Interviewer: Which surface of the target does this binder cover?

Designer: A patch of strands and neighbouring loops on a MoaF-like domain-containing protein from Pseudonocardiaceae, mixing exposed backbone, hydrophobic side chains and acidic groups. The structures and binding effects we discuss are computed, not measured.

Interviewer: The target sequence is: MAAQLVGKTFAADLGPLQVRCTYESATRMTFVVTSGAGMTADGHTETVDVEIVEIRPQVYLVSWQEADGATVVHVEDLAASTLQSIVTLDGRLHRLTGTIKEI

The starting nanobody is: EVQLVESGGGLVQPGGSLRLSCAASGRTSSLKTAGWYRQAPGKGRELVAGISADGSGTGYADSVKGRFTISRDNAKNTLYLQMNSLRPEDTAVYYCAFARKDRGYFLEELFDYWGQGTLVTVSS

This is the structural model for those sequences.
Amino acid sequence: MAAQLVGKTFAADLGPLQVRCTYESATRMTFVVTSGAGMTADGHTETVDVEIVEIRPQVYLVSWQEADGATVVHVEDLAASTLQSIVTLDGRLHRLTGTIKEI
Amino acid sequence: EVQLVESGGGLVQPGGSLRLSCAASGRTSSLKTAGWYRQAPGKGRELVAGISADGSGTGYADSVKGRFTISRDNAKNTLYLQMNSLRPEDTAVYYCAFARKDRGYFLEELFDYWGQGTLVTVSS
């Protein structure tokens, strides 16, 4: 289950892109772009319906769709504090890697 | 069907300011998300700033944040970049770009129309 995510806020640092993710429930997450680095608007906020799959203890595959049609997949490894992020938009796959930490 | 013409480039001393304009003509009703890119000699093209179709959302590369301001006047189909506190590393050819769709991202491949560029040189 997603017990280690729910009710918590995480800082995701994907190099130029920095995002704060709050898991409000096992099916809902709100993200705030804290630094878009030109890739998106700073302060952009969206609440999305998420699917969370525990791959193994402390490692989660999290996926959602954004209002502009983007599909996002995260692999959140809380044990290693690492994050793999895949954003697909208009048939183009964009991969970002970085860190994720509870704040 | 859409033509973009940049203007306002030139030579300026470090610490100076320039204002770039990008005038769009043709089928301008298709113009949504917009942005400014730049390419320094020997380097790849990089995003400078992006702006949503209605102007309400903006984003900036870390290297220009706080110094550059993107804006648009949709009645005039014109995109602007105010560049303050210019540095030698801002020297580049600056390109304006527009997308046909309103997007939450300012990725280079999402832009459909590109200007020919205007040179900005920051040198003492």
């Amino acid at each position: 289950m997603a017990a280690q995510l729910v009710g918590k806020t995480f800082a995701a640092d994907l190099g130029p892109l920095q995002v704060r993710c709050t898991y409000e429930s096992a099916t809902r997450m709100t993200f705030v772009v804290t630094s878009g680095a030109g890739m998106t608007a700073d302060g952009h906020t969206e609440t999305v319906d998420v699917e969370i799959v525990e791959i193994r203890p402390q490692v989660y595959l999290v996926s959602w769709q954004e209002a502009d049609g983007a599909t996002v997949v995260h692999v959140e490894d809380l044990a290693a504090s690492t994050l793999q992020s895949i954003v697909t938009l208009d048939g183009r796959l964009h991969r970002l890697t970085g860190t994720i930490k509870e704040i | 069907e859409v033509q973009l013409v940049e203007s306002g480039g030139g030579l300026v001393q470090p610490g100076g300011s320039l204002r770039l304009s990008c005038a769009a003509s043709g089928r301008t009703s298709s113009l949504k998300t917009a942005g400014w890119y730049r390419q320094a000699p020997g380097k790849g093209r990089e995003l400078v700033a992006g702006i949503s179709a209605d102007g309400s959302g903006t984003g900036y590369a870390d290297s220009v944040k706080g110094r550059f301001t993107i804006s648009r006047d949709n009645a005039k189909n014109t995109l602007y970049l105010q560049m303050n506190s210019l540095r030698p590393e801002d020297t580049a050819v600056y390109y304006c770009a527009f997308a046909r769709k309103d997007r939450g991202y300012f990725l280079e491949e999402l832009f459909d129309y590109w200007g020919q560029g205007t040179l900005v040189t920051v040198s003492s």

Numbering runs sequentially along each chain. How do they meet?

Designer: The binder's CDR2 and nearby framework lie along the target's G38–D42 loop. CDR3 touches that loop too, and reaches target E66, D68 and the stretch from V87 to H94. This design is our first reference.

Interviewer: What does G to W at position 57 do to predicted affinity?

Designer: It lowers predicted affinity. This CDR2 glycine only grazes target A41, and with tryptophan no reliable pose emerges. The large ring may not fit.

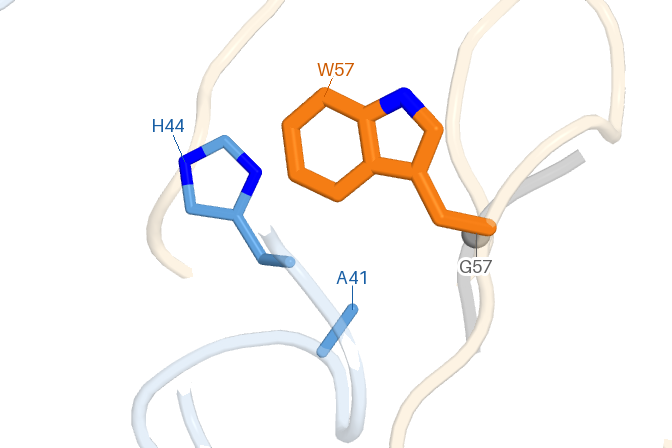
G to W at 57 near target A41 and H44, with the old side chain gray, the new orange and target residues blue. In every panel, a dashed line is a polar contact in that particular model; a bond that most other predictions lack is treated as absent in the text.

Interviewer: Does Y to R at position 105, in CDR3, undermine the reference?

Designer: Yes, in the prediction. Tyrosine hydrogen-bonds to target E66 and packs against D68, A70, V87 and L89. Arginine leaves the pose uncertain; despite the nearby acids, it may replace the ring's packing poorly.

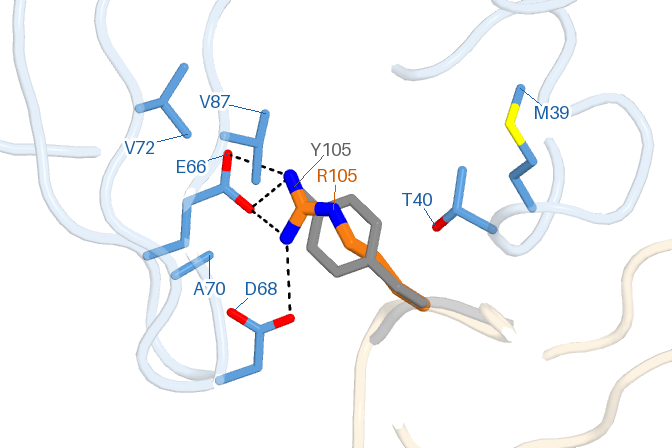
Y to R at 105, with target E66, D68 and V87.

Interviewer: Y to H at position 105 with L to F at 110: tighter, looser or the same?

Designer: Looser, as modelled, with no dependable pose. The ring at 105 shrinks, while CDR3's L110, which rests on target L89 and D90, grows. Either could be responsible.

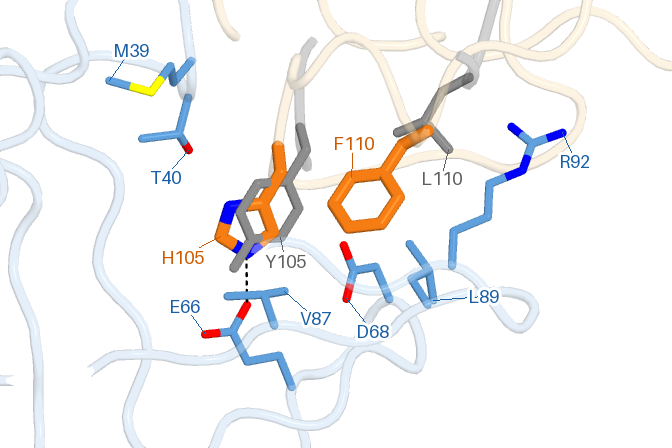
Y to H at 105 and L to F at 110, with target E66 and L89.

Interviewer: Is the variant with Y to T at position 105 expected to bind less well?

Designer: Yes, weaker binding is expected, and the pose is unresolved. Threonine keeps a hydroxyl but is probably too short to span target E66 and V87.

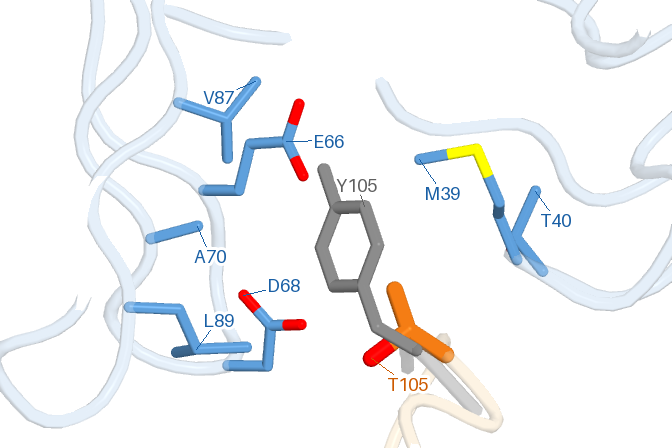
Y to T at 105, with target E66, V87 and L89.

Interviewer: How do G to D at position 59 and Y to D at 105 affect computed affinity?

Designer: Predicted affinity falls, with no trustworthy pose. CDR2's G59 skims the target loop around D42, so both new carboxylates could face acidic neighbours. Their effects can't be separated.

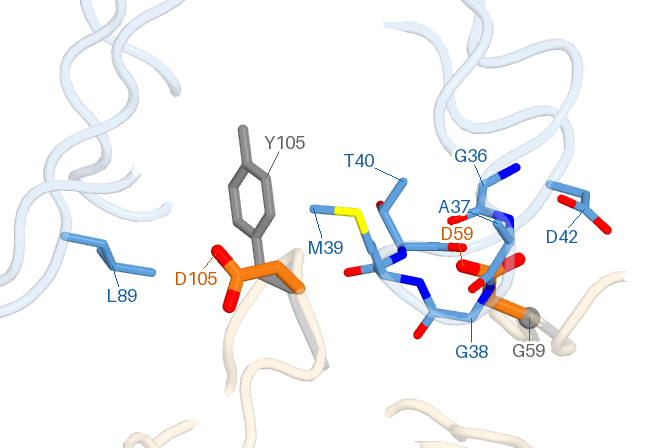
G to D at 59 and Y to D at 105, laid onto the earlier design's pose near target G38, D42 and L89.

Interviewer: Do G to L at position 104 and L to I at 107 set the design back?

Designer: Yes, the prediction worsens and the pose is unclear. In CDR3, G104 makes backbone hydrogen bonds with target T40 and D68, and L107 leans on H94. Added bulk or altered branching might disturb either.

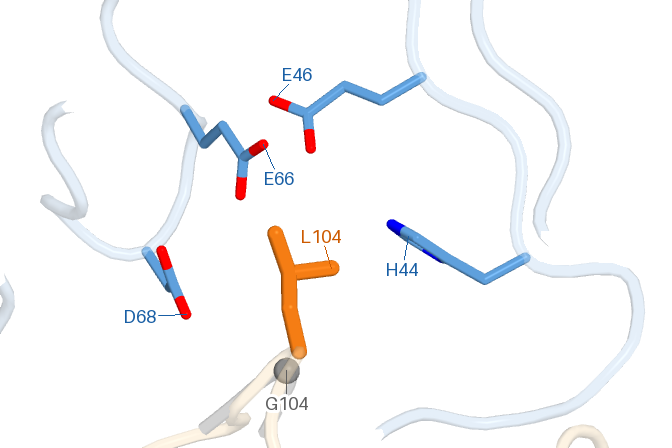
G to L at 104, with target H44, E66 and D68.

Interviewer: Your verdict on L to D at position 107?

Designer: Looser predicted binding, without a convincing pose. A short, charged side chain presumably can't reproduce leucine's packing on target H94.

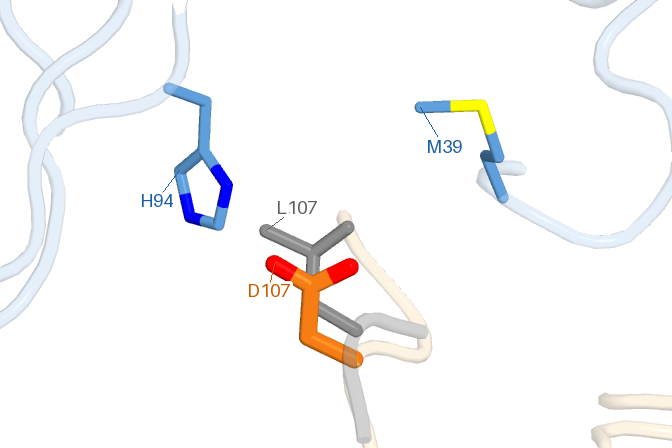
L to D at 107, with target M39 and H94.

Interviewer: Is the variant combining G to W at position 57 with Y to V at 105 expected to bind less well?

Designer: Yes, weaker binding is predicted, and no pose is credible. Valine removes the ring and the hydroxyl that bonds to target E66, but W57 already fares poorly alone, so valine's share is unknown.

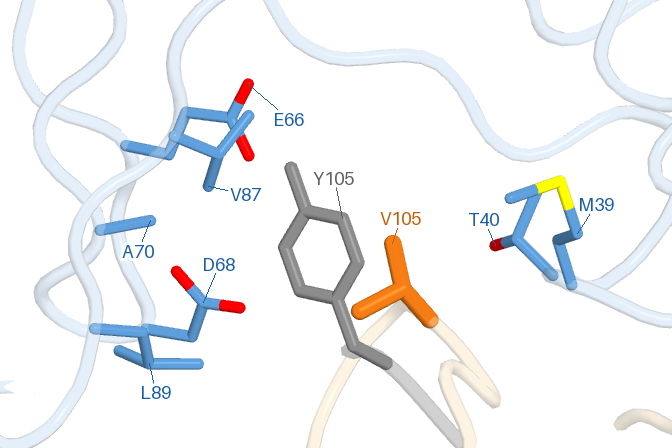
Y to V at 105, with target E66, V87 and L89.

Interviewer: What does L to N at position 110 do?

Designer: It reduces predicted affinity. Leucine touches target L89 and D90; the polar amide yields no reliable pose, so the cause stays unclear.

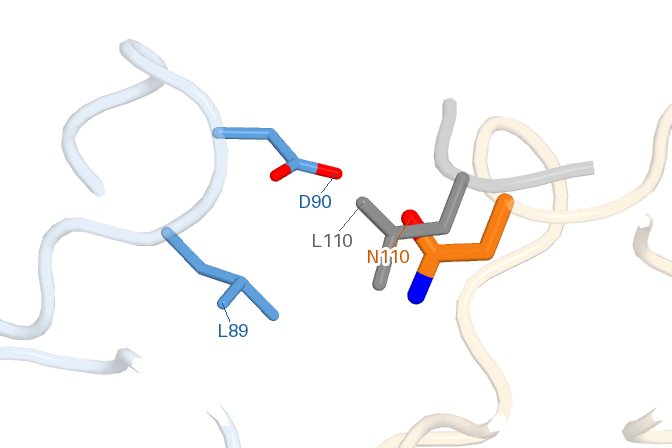
L to N at 110, with target L89 and D90.

Interviewer: Do T to I at position 58 and Y to W at 105 undermine the reference?

Designer: No, they improve predicted binding, and this variant becomes the reference. In CDR2, isoleucine keeps threonine's backbone bond to target D42. Tryptophan drops tyrosine's E66 bond and packs on M39, T40 and L89, while binder L107 gains M39. The broader ring may help, but neither substitution is isolated.

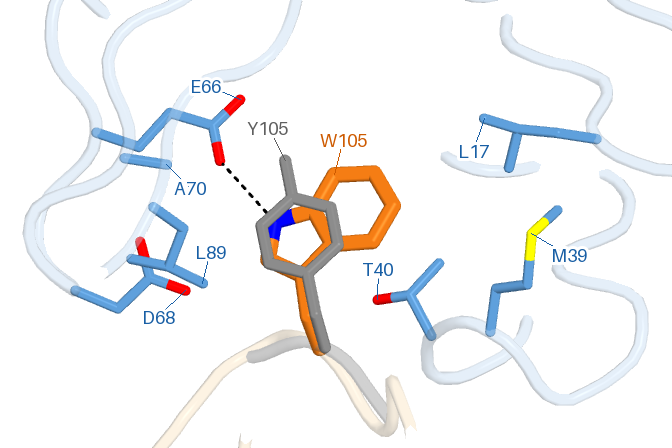
Y to W at 105, with target M39, T40 and L89.

Interviewer: F to Q at position 106: tighter, looser or the same?

Designer: Much looser, by prediction. This CDR3 phenylalanine covers target M39, T40 and A41 and pairs with M39's backbone. Glutamine gives no firm pose, suggesting the ring helps seat the loop.

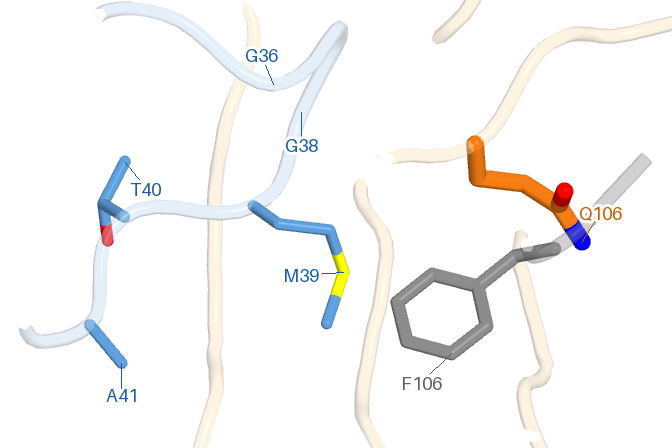
F to Q at 106, with target M39, T40 and A41.

Interviewer: Is the variant with E to Q at position 109 predicted to bind less well?

Designer: No, comparable binding is expected, and the reference stays. Both CDR3 side chains pack on target R92 and hydrogen-bond to H94, so the charge seems dispensable here. Binder I58's bond to D42 and F106's contact with A41 drop out.

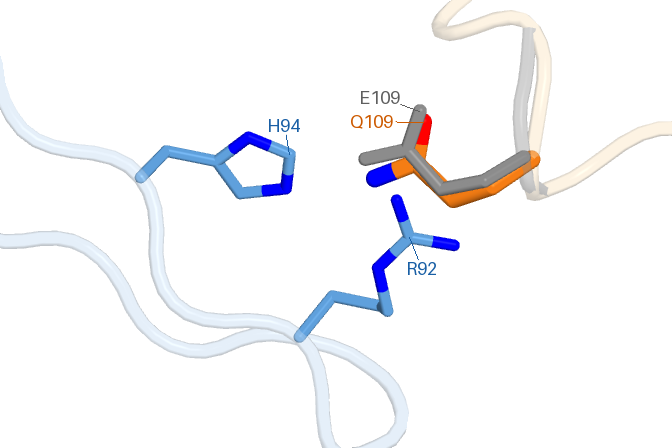
E to Q at 109, with target R92 and H94.

Interviewer: How does L to S at position 110 change modelled affinity?

Designer: Predicted affinity rises greatly, making this the reference. Serine gives up leucine's packing and merely brushes target L89. Binder W105 trades L89 for V87 and gains a backbone bond with D68, E108 forms a salt bridge to R92, and L107 leaves M39. A smaller residue may let CDR3 resettle, though these contacts don't explain asparagine's result in the starting design.

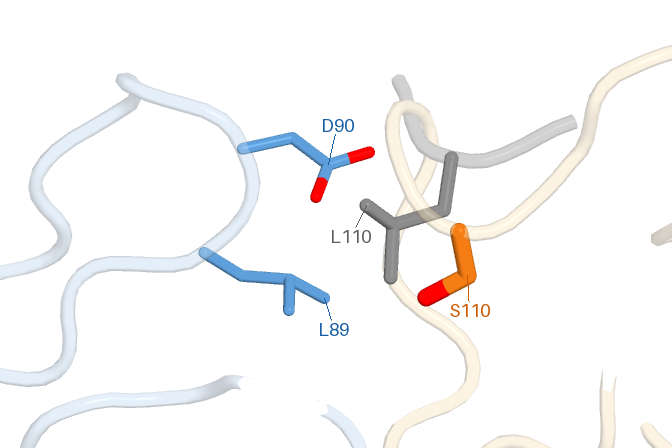
L to S at 110, with target L89 and D90.

Interviewer: Does E to W at position 108 undermine that?

Designer: Yes, severely, in the prediction. CDR3 loses its new salt bridge to target R92, and tryptophan finds no lasting contact. Charge pairing appears to matter here.

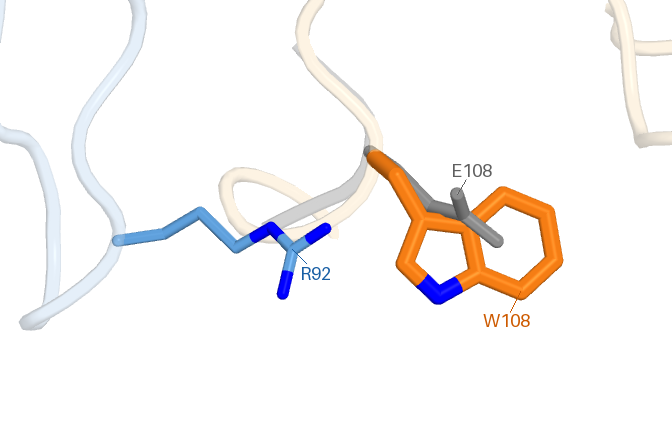
E to W at 108, with target R92.

Interviewer: And the verdict on R to S at position 103?

Designer: Looser, as computed. This CDR3 arginine forms a salt bridge with target D90 and bonds to D68's backbone. Serine hydrogen-bonds to D68 but loses the bridge, a likely cost. Binder W105 also loses its D68 bond, although it regains L89 and L107 regains M39.

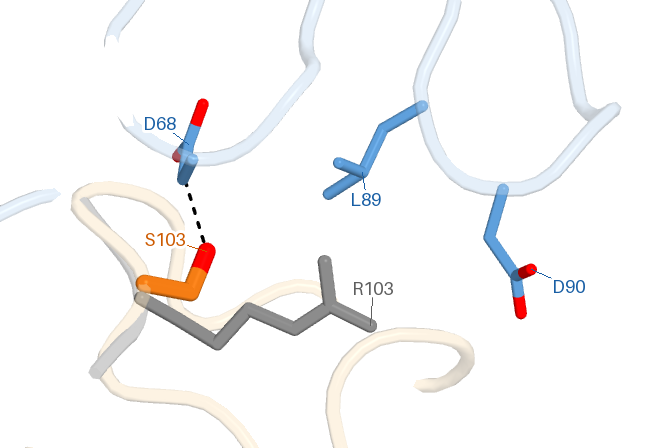
R to S at 103, with target D68 and D90.

Interviewer: Would the variant with G to E at position 59 be expected to bind less well?

Designer: Yes, far weaker binding is expected, with no settled pose. Glycine lies lightly against target G38, T40 and A41; glutamate probably crowds that loop and brings negative charge near D42.

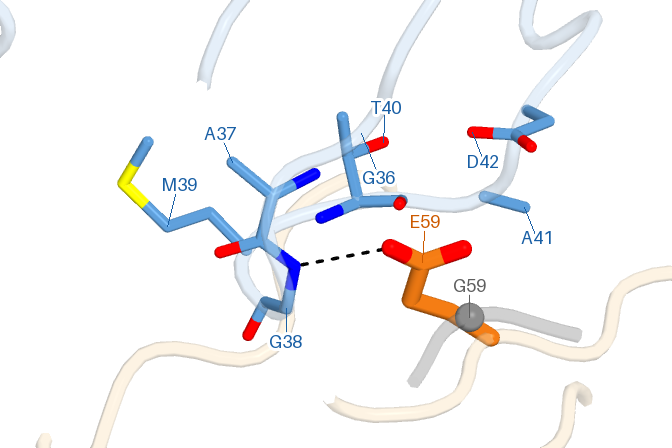
G to E at 59, with target G38, T40 and D42.

Interviewer: What does W to H at position 105 do to computed affinity?

Designer: It sharply lowers predicted affinity. In this reference, tryptophan packs on target L17, M39 and V87 and bonds to E66 and D68. Histidine keeps those bonds and adds one to D68, but packs only on T40. Binder F106 and L107 pick up G38 and M39, yet the lost hydrophobic coverage apparently matters more.

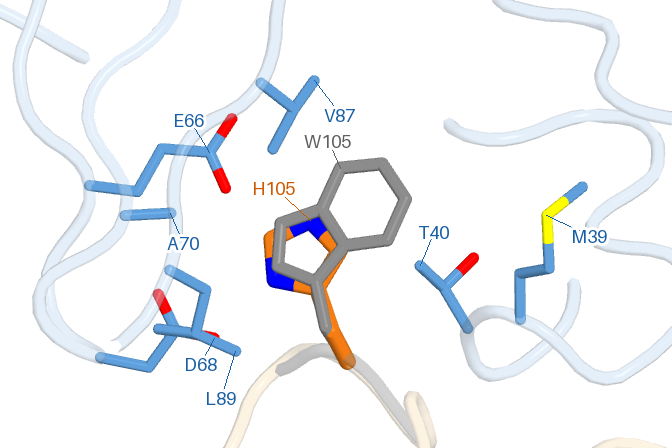
W to H at 105, with target T40, E66 and D68.

Interviewer: Does G to S at position 59 undermine the reference?

Designer: No, it improves predicted binding and is carried forward. Where glycine scarcely touches, serine packs on target G36 and A41 and hydrogen-bonds to the G38 and T40 backbone. Small and neutral seems to fit. Binder R103 swaps its D68 backbone bond for packing and a salt bridge there, F106 gains G38, and framework K65 loses its bridge to D42.

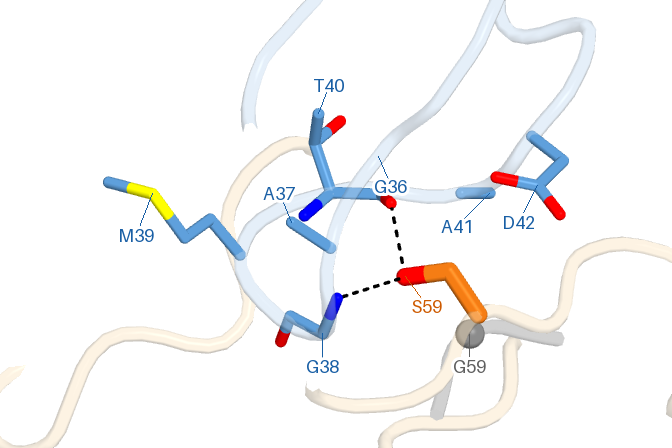
G to S at 59, with target G36, G38, T40 and A41.

Interviewer: F to R at position 106: tighter, looser or the same?

Designer: Far looser in the prediction, with no dependable pose. Like glutamine, arginine probably can't replace the ring lying across target G38 to A41.

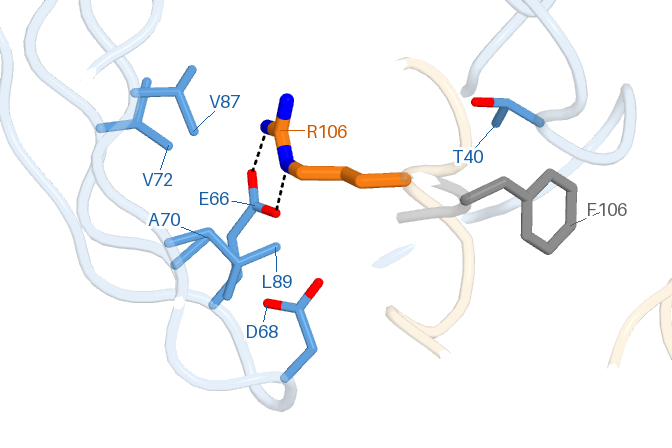
F to R at 106, with target T40, E66 and D68.

Interviewer: Which design is best overall?

Designer: The one carrying I58, S59, W105 and S110. It is predicted to bind far better than the start, with a confidently modelled interface.

Its sequence is: EVQLVESGGGLVQPGGSLRLSCAASGRTSSLKTAGWYRQAPGKGRELVAGISADGSGISYADSVKGRFTISRDNAKNTLYLQMNSLRPEDTAVYYCAFARKDRGWFLEESFDYWGQGTLVTVSS

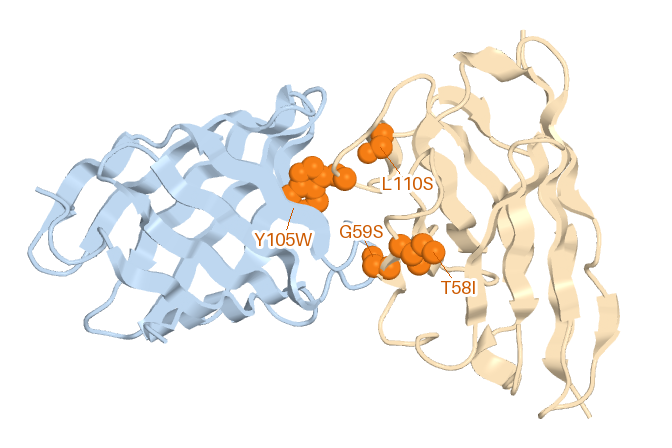
The final complex, with the target pale blue, the binder pale orange and side chains that differ from the start as orange spheres.

Interviewer: So what does this target want from a binder?

Designer: The predictions favor large aromatics at the centre: binder W105 against target L17, M39 and V87, and F106 along G38 to A41. They favor complementary charges around them, with binder R103 facing target D68 and D90, and E108 facing R92. Leucine suits 107, while 109 accepts glutamate or glutamine beside target H94.

Serine is preferred at binder positions 59 and 110, and the final pose retains backbone bonds from 58, 60, 104 and 106. The predictions argue against tryptophan at 57 or 108, acids at 59 or 107, and smaller or charged replacements for the central rings.